# Mutating a nanobody against a WYL domain-containing protein

This site on a WYL domain-containing protein from an Armatimonadota bacterium poses a mixed chemical problem. Carboxylates from a helix and the neighbouring strands lie beside exposed aliphatic and aromatic side chains, with arginines close by. A binder has to cover the nonpolar surface while compensating any charges it takes out of water.

Target sequence: MDFEKLDRELDKGKKIAVTYEYPSTIRDKATGSIYRQRTDELLDVAPERKRLFVRYKGKTPIWIEAYEVIRIEGMESKS

Starting nanobody (VHH): DVQLVESGGGLVQPGGSLRLSCAASESNFANYVMAWYRQGPGEQRELVAVIEKDSMTIYADSVKGRFTISRDNAKNMVYLLMSNLRPEDTAVYYCNRLWREPWGQGTQVTVSS

Predicted starting complex, target first:
Amino acid sequence: MDFEKLDRELDKGKKIAVTYEYPSTIRDKATGSIYRQRTDELLDVAPERKRLFVRYKGKTPIWIEAYEVIRIEGMESKS
Amino acid sequence: DVQLVESGGGLVQPGGSLRLSCAASESNFANYVMAWYRQGPGEQRELVAVIEKDSMTIYADSVKGRFTISRDNAKNMVYLLMSNLRPEDTAVYYCNRLWREPWGQGTQVTVSS
């Protein structure tokens, strides 16, 4: 995760979408553990904590761990 | 170097109120998620309240209903209105972006009868 690049993009006021894996309750349902994916807006980052702050379902700010991130979009270059 | 200046702390009786202020010198303040933290005697710094760029907020369970975080982007200010204060709220209070170095000096809040 390149937090310095994310900081530069956020400082420019760019909207950034984060696709991340989040745990469901599947671990307790006969081990049908299916991690789901969501894409939410990035609000800010905490590099020293290796966490991102996203707007869950367009409403509620939540923390996600950097290792849960699958892809980041809306940064200057996606190629 | 100090980019954040916390103020408004003091000695207050249980049940009392205080308003903390945080002056930020960052030109991008309006785009930042800002937060108040506190560190009690012998404790680690803990998150108290968070306010994001569109003024949605999150509070630690221990302060819900008693503390209110707010911001003034035109003045680069963050505030923490503390009501119904308790002795366990005694701490040095810090303002910062999300867990970023360096930290300011903080402002001491002491709740004692």

All structures and binding outcomes here are computed predictions, not measurements. Residues are numbered sequentially along each chain, without an antibody numbering scheme. Each variant is made from the running best, initially the starting design.

## I58L+R100Y

With I58L+R100Y, predicted binding comes out far weaker than for the running best. Binder Arg100, in CDR3, normally forms salt bridges with target Asp7 and Asp44 and hydrogen-bonds to the Val45 backbone, while Ile58, in CDR2, rests on target Phe53 and Pro61. The variant has no reliable bound structure. Removing a cation from between two carboxylates is a plausible cause, but the two mutations are not separated.

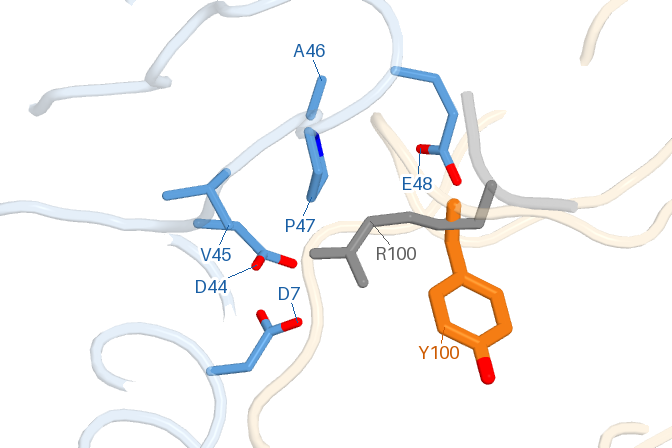
R100Y laid onto the earlier pose, with the old side chain gray, the new one orange and target residues, including Asp7, Asp44 and Val45, blue. Only one of the repeated predictions is pictured each time, with dashes for its possible hydrogen bonds; a bond that most other predictions lack is treated as absent in the text.

## Y32F

Against the running best, Y32F is predicted to leave binding about unchanged. Binder Tyr32, in CDR1, only grazes target Asp11 and Asp44, and phenylalanine does the same. The hydroxyl appears to contribute little in this design, and the starting sequence stands.

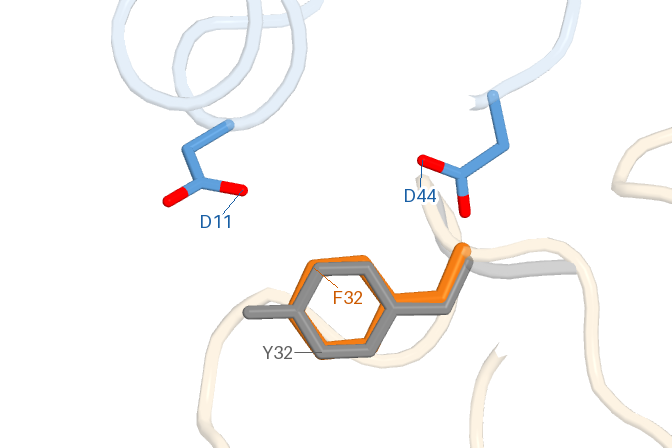
Y32F beside target Asp11 and Asp44.

## R97N

When R97N is introduced into the running best, modelled binding is greatly weakened. Binder Arg97, in CDR3, pairs with target Asp7 and Asp44, and with asparagine there the nanobody cannot be placed with confidence. A short, neutral amide probably lacks both the reach and the charge to serve this acidic cluster.

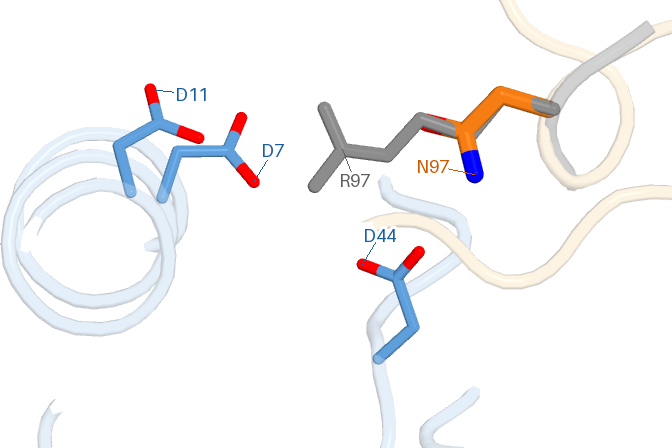
R97N laid onto the earlier pose, near target Asp7, Asp11 and Asp44.

## D54Y

With D54Y, predicted binding comes out stronger than for the running best. Binder Asp54, in CDR2, makes a salt bridge with target Arg55. Tyrosine gives this up, but hydrogen-bonds to target Glu41 and lies against Glu41, Leu43 and Arg55. A ring with a polar tip seems to suit this patchwork of charge and hydrocarbon better than a small anion does. Elsewhere, binder Tyr32 gains a hydrogen bond to target Asp11, and binder Arg97 settles against target Asp44. D54Y is carried forward.

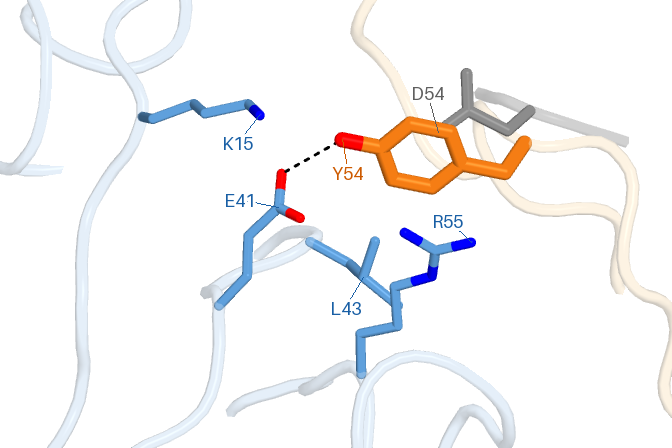
D54Y among target Lys15, Glu41, Leu43 and Arg55.

## N28T

Against the running best, N28T is predicted to make a better binder. Binder Asn28, in CDR1, touches target Asp11 and hydrogen-bonds to its backbone, whereas threonine only brushes it. Binder Asn31 now bonds to that backbone instead, and side-chain packing against target Val45 passes from binder Arg100 to Leu98. The benefit may therefore come from a small rearrangement of the loops. N28T is kept.

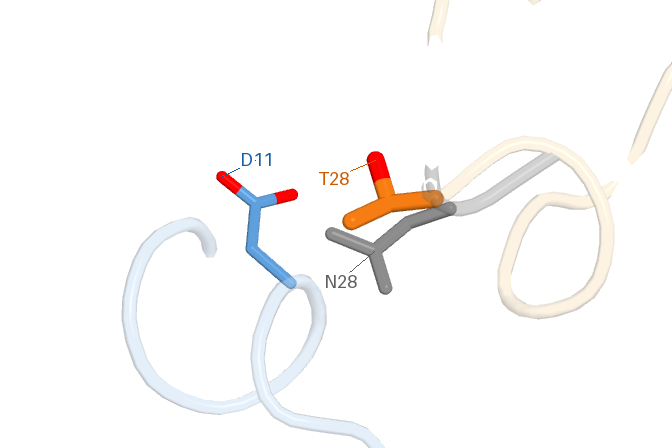
N28T next to target Asp11.

## V33A

When V33A is introduced, computed binding is left essentially unchanged. Binder Val33, in CDR1, contacts target Leu43, Asp44 and Phe53, and its backbone hydrogen-bonds to Asp44. Alanine preserves all but the Leu43 contact, although binder Arg97 also stops packing against target Asp44. Valine's extra bulk looks dispensable, but with no gain the running best retains it.

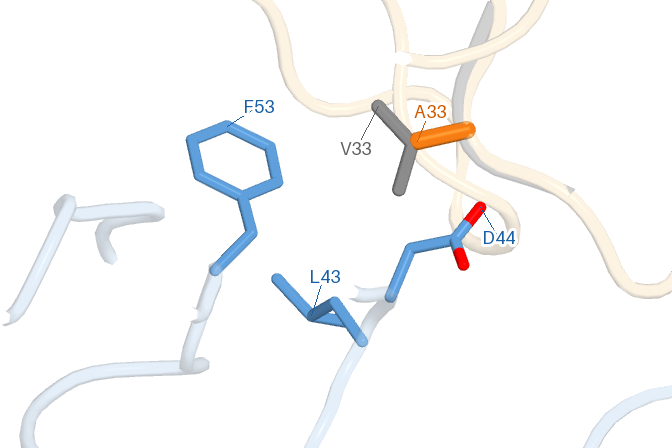
V33A facing target Leu43, Asp44 and Phe53.

## Y54D+I58V

With Y54D+I58V, predicted binding comes out weaker than for the running best. Binder position 54 trades its hydrogen bond and ring packing for the old salt bridge to target Arg55, which binder Glu52 also engages. Binder Val58 still reaches target Pro61 but loses Phe53. The earlier D54Y result points to the reversion as the likely cost, suggesting that these ion pairs do not replace the ring.

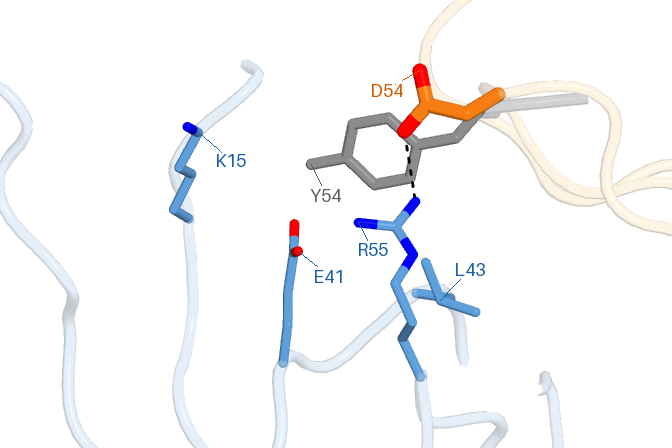
Y54D among target Lys15, Glu41, Leu43 and Arg55.

## L98W

Against the running best, L98W is predicted to make a much poorer binder. Binder Leu98, in CDR3, nestles among target Asp44, Val45, Ala46, Phe53 and Trp63. The tryptophan variant yields no trustworthy complex, probably because an indole is too large for a space that leucine already fills.

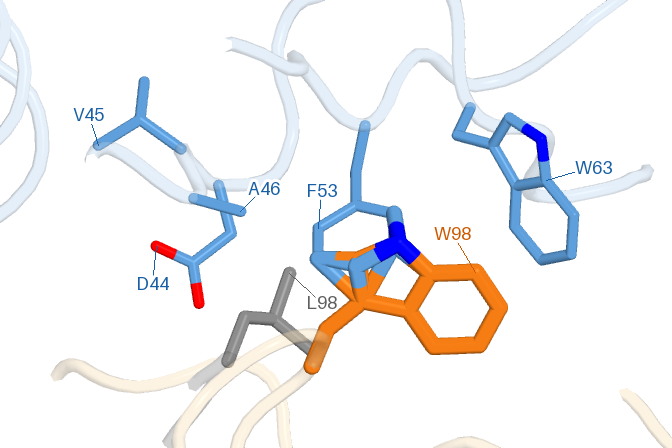
L98W with target Asp44, Val45, Ala46, Phe53 and Trp63.

## T28I+N31E

When T28I+N31E is introduced, modelled binding is sharply weakened. Binder Thr28 makes only glancing contact with target Asp11, while binder Asn31 hydrogen-bonds to that residue's backbone. The variant's placement is uncertain. Glutamate cannot donate a side-chain hydrogen bond and would bring negative charge toward an acidic helix, though the isoleucine may also be responsible.

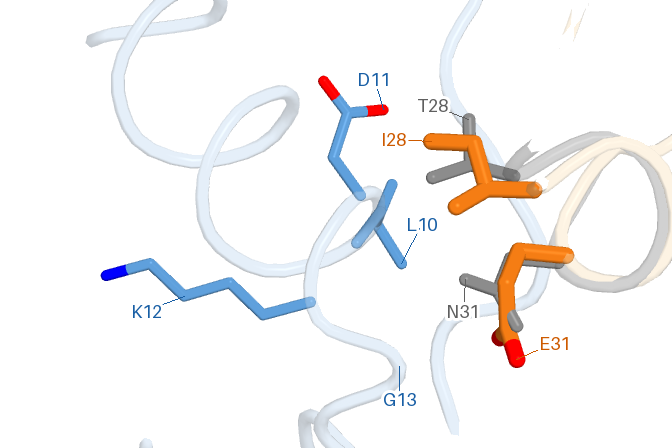
T28I+N31E laid onto the earlier pose, along target Leu10, Asp11, Lys12 and Gly13.

## T28I+Y32T

With T28I+Y32T, predicted binding comes out far weaker than for the running best. Binder Tyr32 hydrogen-bonds to target Asp11 at this stage, and threonine is probably too short to do so, although no dependable structure emerges to show it. T28I, which removes a hydroxyl near the same aspartate, is shared with the previous variant and could contribute to both losses.

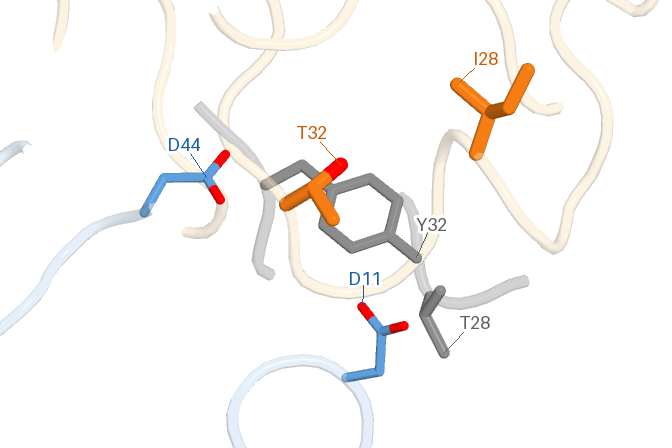
T28I+Y32T near target Asp11 and Asp44.

## R97Q

Against the running best, R97Q is predicted to leave a far poorer binder. Binder Arg97 bridges target Asp7 and Asp44 and leans on the latter, and the glutamine variant finds no convincing binding mode. Glutamine is longer than asparagine yet also fares badly, which suggests that the acidic cluster depends on this positive charge in the current design.

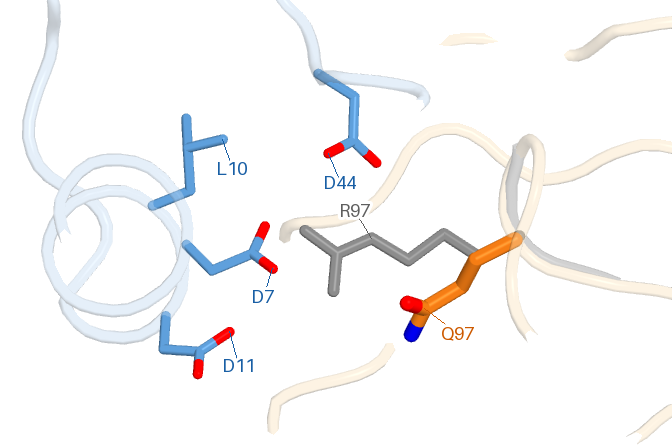
R97Q laid onto the earlier pose, near target Asp7, Leu10, Asp11 and Asp44.

## Y54F

When Y54F is introduced, computed binding is greatly weakened. The mutation removes only the hydroxyl of binder Tyr54, the residue that hydrogen-bonds to target Glu41, yet the complex is no longer modelled reliably. Aspartate lacks this bond too and still gives a defined pose, so the missing bond is unlikely to be the whole explanation. A wholly nonpolar ring may sit poorly between target Glu41 and Arg55.

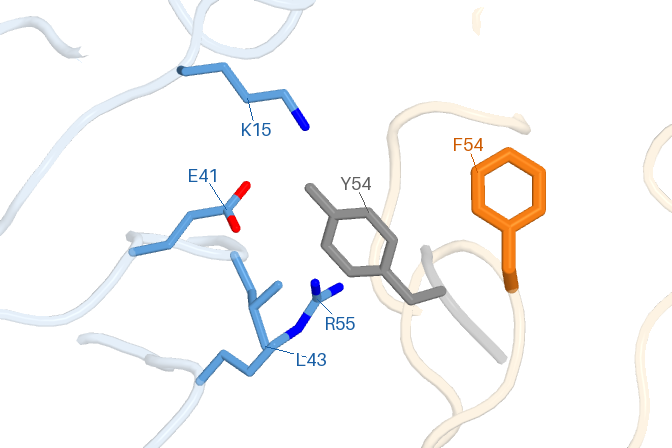
Y54F among target Lys15, Glu41, Leu43 and Arg55.

## Y32R+I58V

With Y32R+I58V, predicted binding comes out stronger than for the running best. Where binder Tyr32 offers a hydrogen bond to target Asp11, arginine forms salt bridges with Asp7, Asp11 and Asp44, bonds to the Asp7 backbone and lies against Leu10. Binder Arg97 is left without a steady target contact, as though Arg32 has taken over its role. Binder Asn31 picks up target Gly13, and binder Glu52 leaves target Pro61.

Binder Val58 again keeps target Pro61 and loses Phe53. Arginine is thus the likelier source of the gain, though no variant isolates it. Both mutations are carried forward.

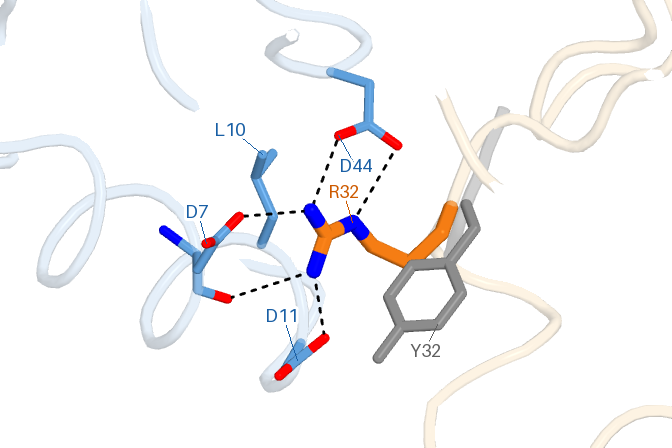
Y32R with target Asp7, Leu10, Asp11 and Asp44.

## V33A+R97Y

Against the running best, V33A+R97Y is predicted to give a better binder. Binder Ala33 holds its backbone hydrogen bond and contact with target Asp44 but loses Leu43 and Phe53. Neither arginine nor tyrosine at binder position 97 touches the target consistently. The new contacts lie elsewhere: framework Leu47 of the binder meets target Trp63, and binder Glu52 meets target Phe53 and Pro61.

The nanobody may be settling closer to the aromatic surface, but neither mutation can be credited alone. With binder Arg32 serving the aspartates, the charge at 97 apparently becomes expendable. Both mutations join the running best.

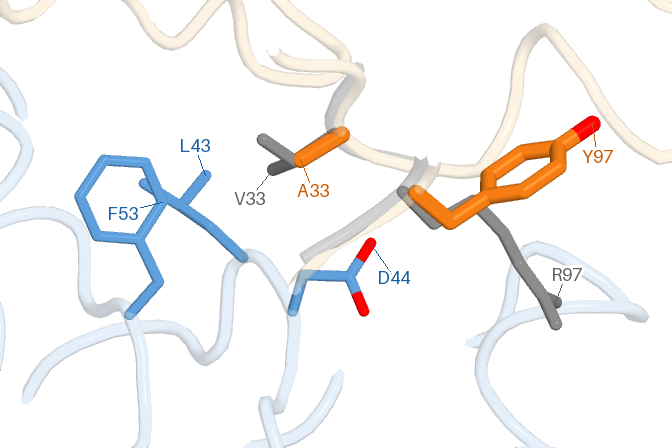
V33A+R97Y with target Leu43, Asp44 and Phe53.

## E52D+Y54G

When E52D+Y54G is introduced, modelled binding is weakened. Binder Glu52 stretches across target Leu43, Phe53 and Pro61, and the shorter aspartate retains only Leu43 while adding a salt bridge to Arg55. Binder Gly54 loses the ring packing and the bond to target Glu41, scarcely reaching Arg55. Once more, an ion pair with that arginine does not seem to repay lost surface contact.

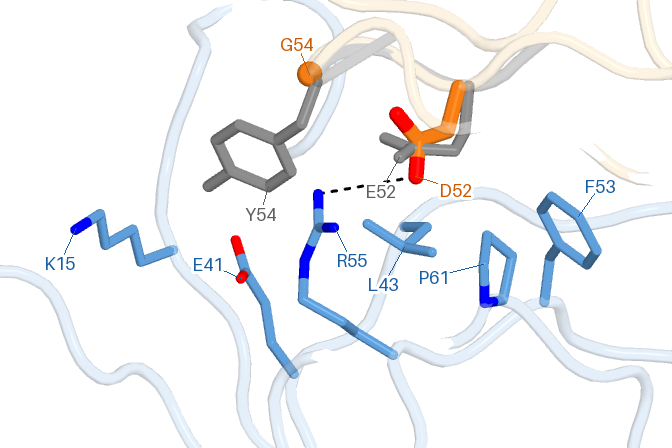
E52D+Y54G near target Glu41, Leu43, Phe53, Arg55 and Pro61.

## R32K

With R32K, predicted binding comes out far weaker than for the running best. Lysine keeps the salt bridges to target Asp7, Asp11 and Asp44 but loses Leu10. Binder Asn31 and Leu47 also part from target Gly13 and Trp63, respectively, while binder Arg100 gains a bridge to target Asp44. These changes only partly explain so large a drop. Arginine's flat guanidinium can donate hydrogen bonds in a spread that may fit the cluster better than lysine's compact ammonium.

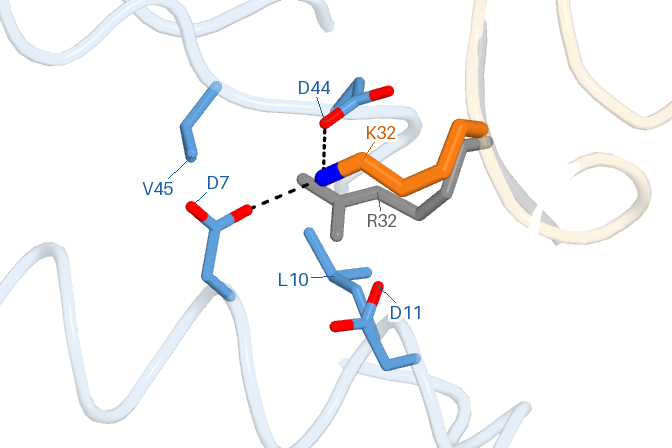
R32K with target Asp7, Leu10, Asp11, Asp44 and Val45.

## W99E

Against the running best, W99E is predicted to leave a poorer binder. Binder Trp99, in CDR3, covers target Ala46 and Arg49. Glutamate stays against Arg49 and forms a salt bridge with it, but gives up Ala46. Binder Arg100 gains a bridge to target Asp44, while binder Leu47 and Leu98 lose target Trp63 and Val45, respectively. The broad indole probably supports the surrounding packing in a way that an exposed ion pair cannot.

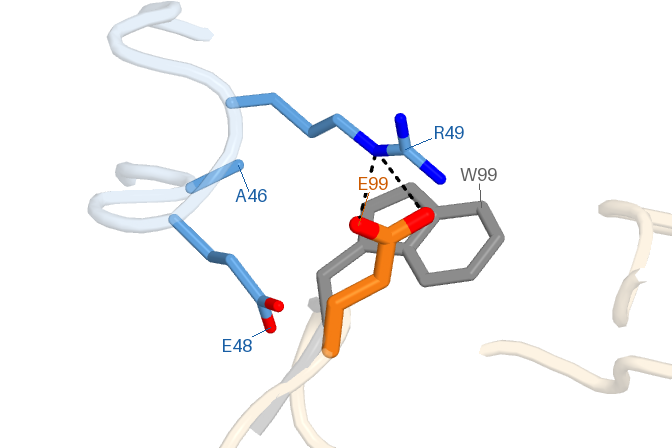
W99E beside target Ala46, Glu48 and Arg49.

## The resulting design and what this target favors

The overall best carries N28T+Y32R+V33A+D54Y+I58V+R97Y. It is predicted to bind far better than the starting design, and its interface is modelled with confidence.

Final sequence: DVQLVESGGGLVQPGGSLRLSCAASESTFANRAMAWYRQGPGEQRELVAVIEKYSMTVYADSVKGRFTISRDNAKNMVYLLMSNLRPEDTAVYYCNYLWREPWGQGTQVTVSS

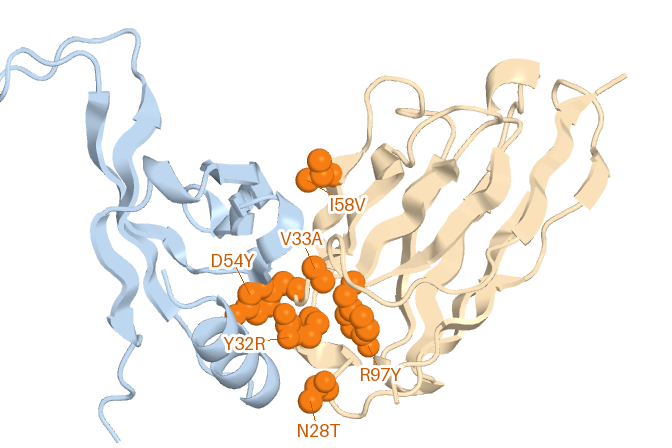
The whole final complex, with the target pale blue, the binder pale orange and side chains that differ from the start as orange spheres.

At the target's acidic cluster of Asp7, Asp11 and Asp44, the predictions favor arginine. Binder Arg32 spans the cluster, supported by Arg100 at target Asp7 and the Val45 backbone. Replacing binder Arg97 is tolerated only in the variant that already has Arg32. Nearby, the favored binder residues are small and neutral: Thr28, Asn31 for its bond to the target Asp11 backbone, and alanine or valine at 33, whose backbone engages target Asp44.

Across the strands, the predictions favor closely fitted packing. Binder Tyr54 supplies both ring and hydroxyl at target Glu41, Leu43 and Arg55, with binder Lys53 also pairing with that glutamate. Binder Leu98 and Trp99 cover the surface around target Ala46, while binder Leu47, Val50, Glu52, Met56 and Val58 line the patch formed by target Phe53, Pro61 and Trp63.

On the binder, the predictions argue against lysine at 32, phenylalanine at 54 and tryptophan at 98. Isoleucine at 28, glutamate at 31, threonine at 32, leucine at 58 and tyrosine at 100 are suspect, though seen only in paired mutations. Every variant that trades an aromatic side chain for a salt bridge to target Arg55 or Arg49 is predicted to bind more weakly.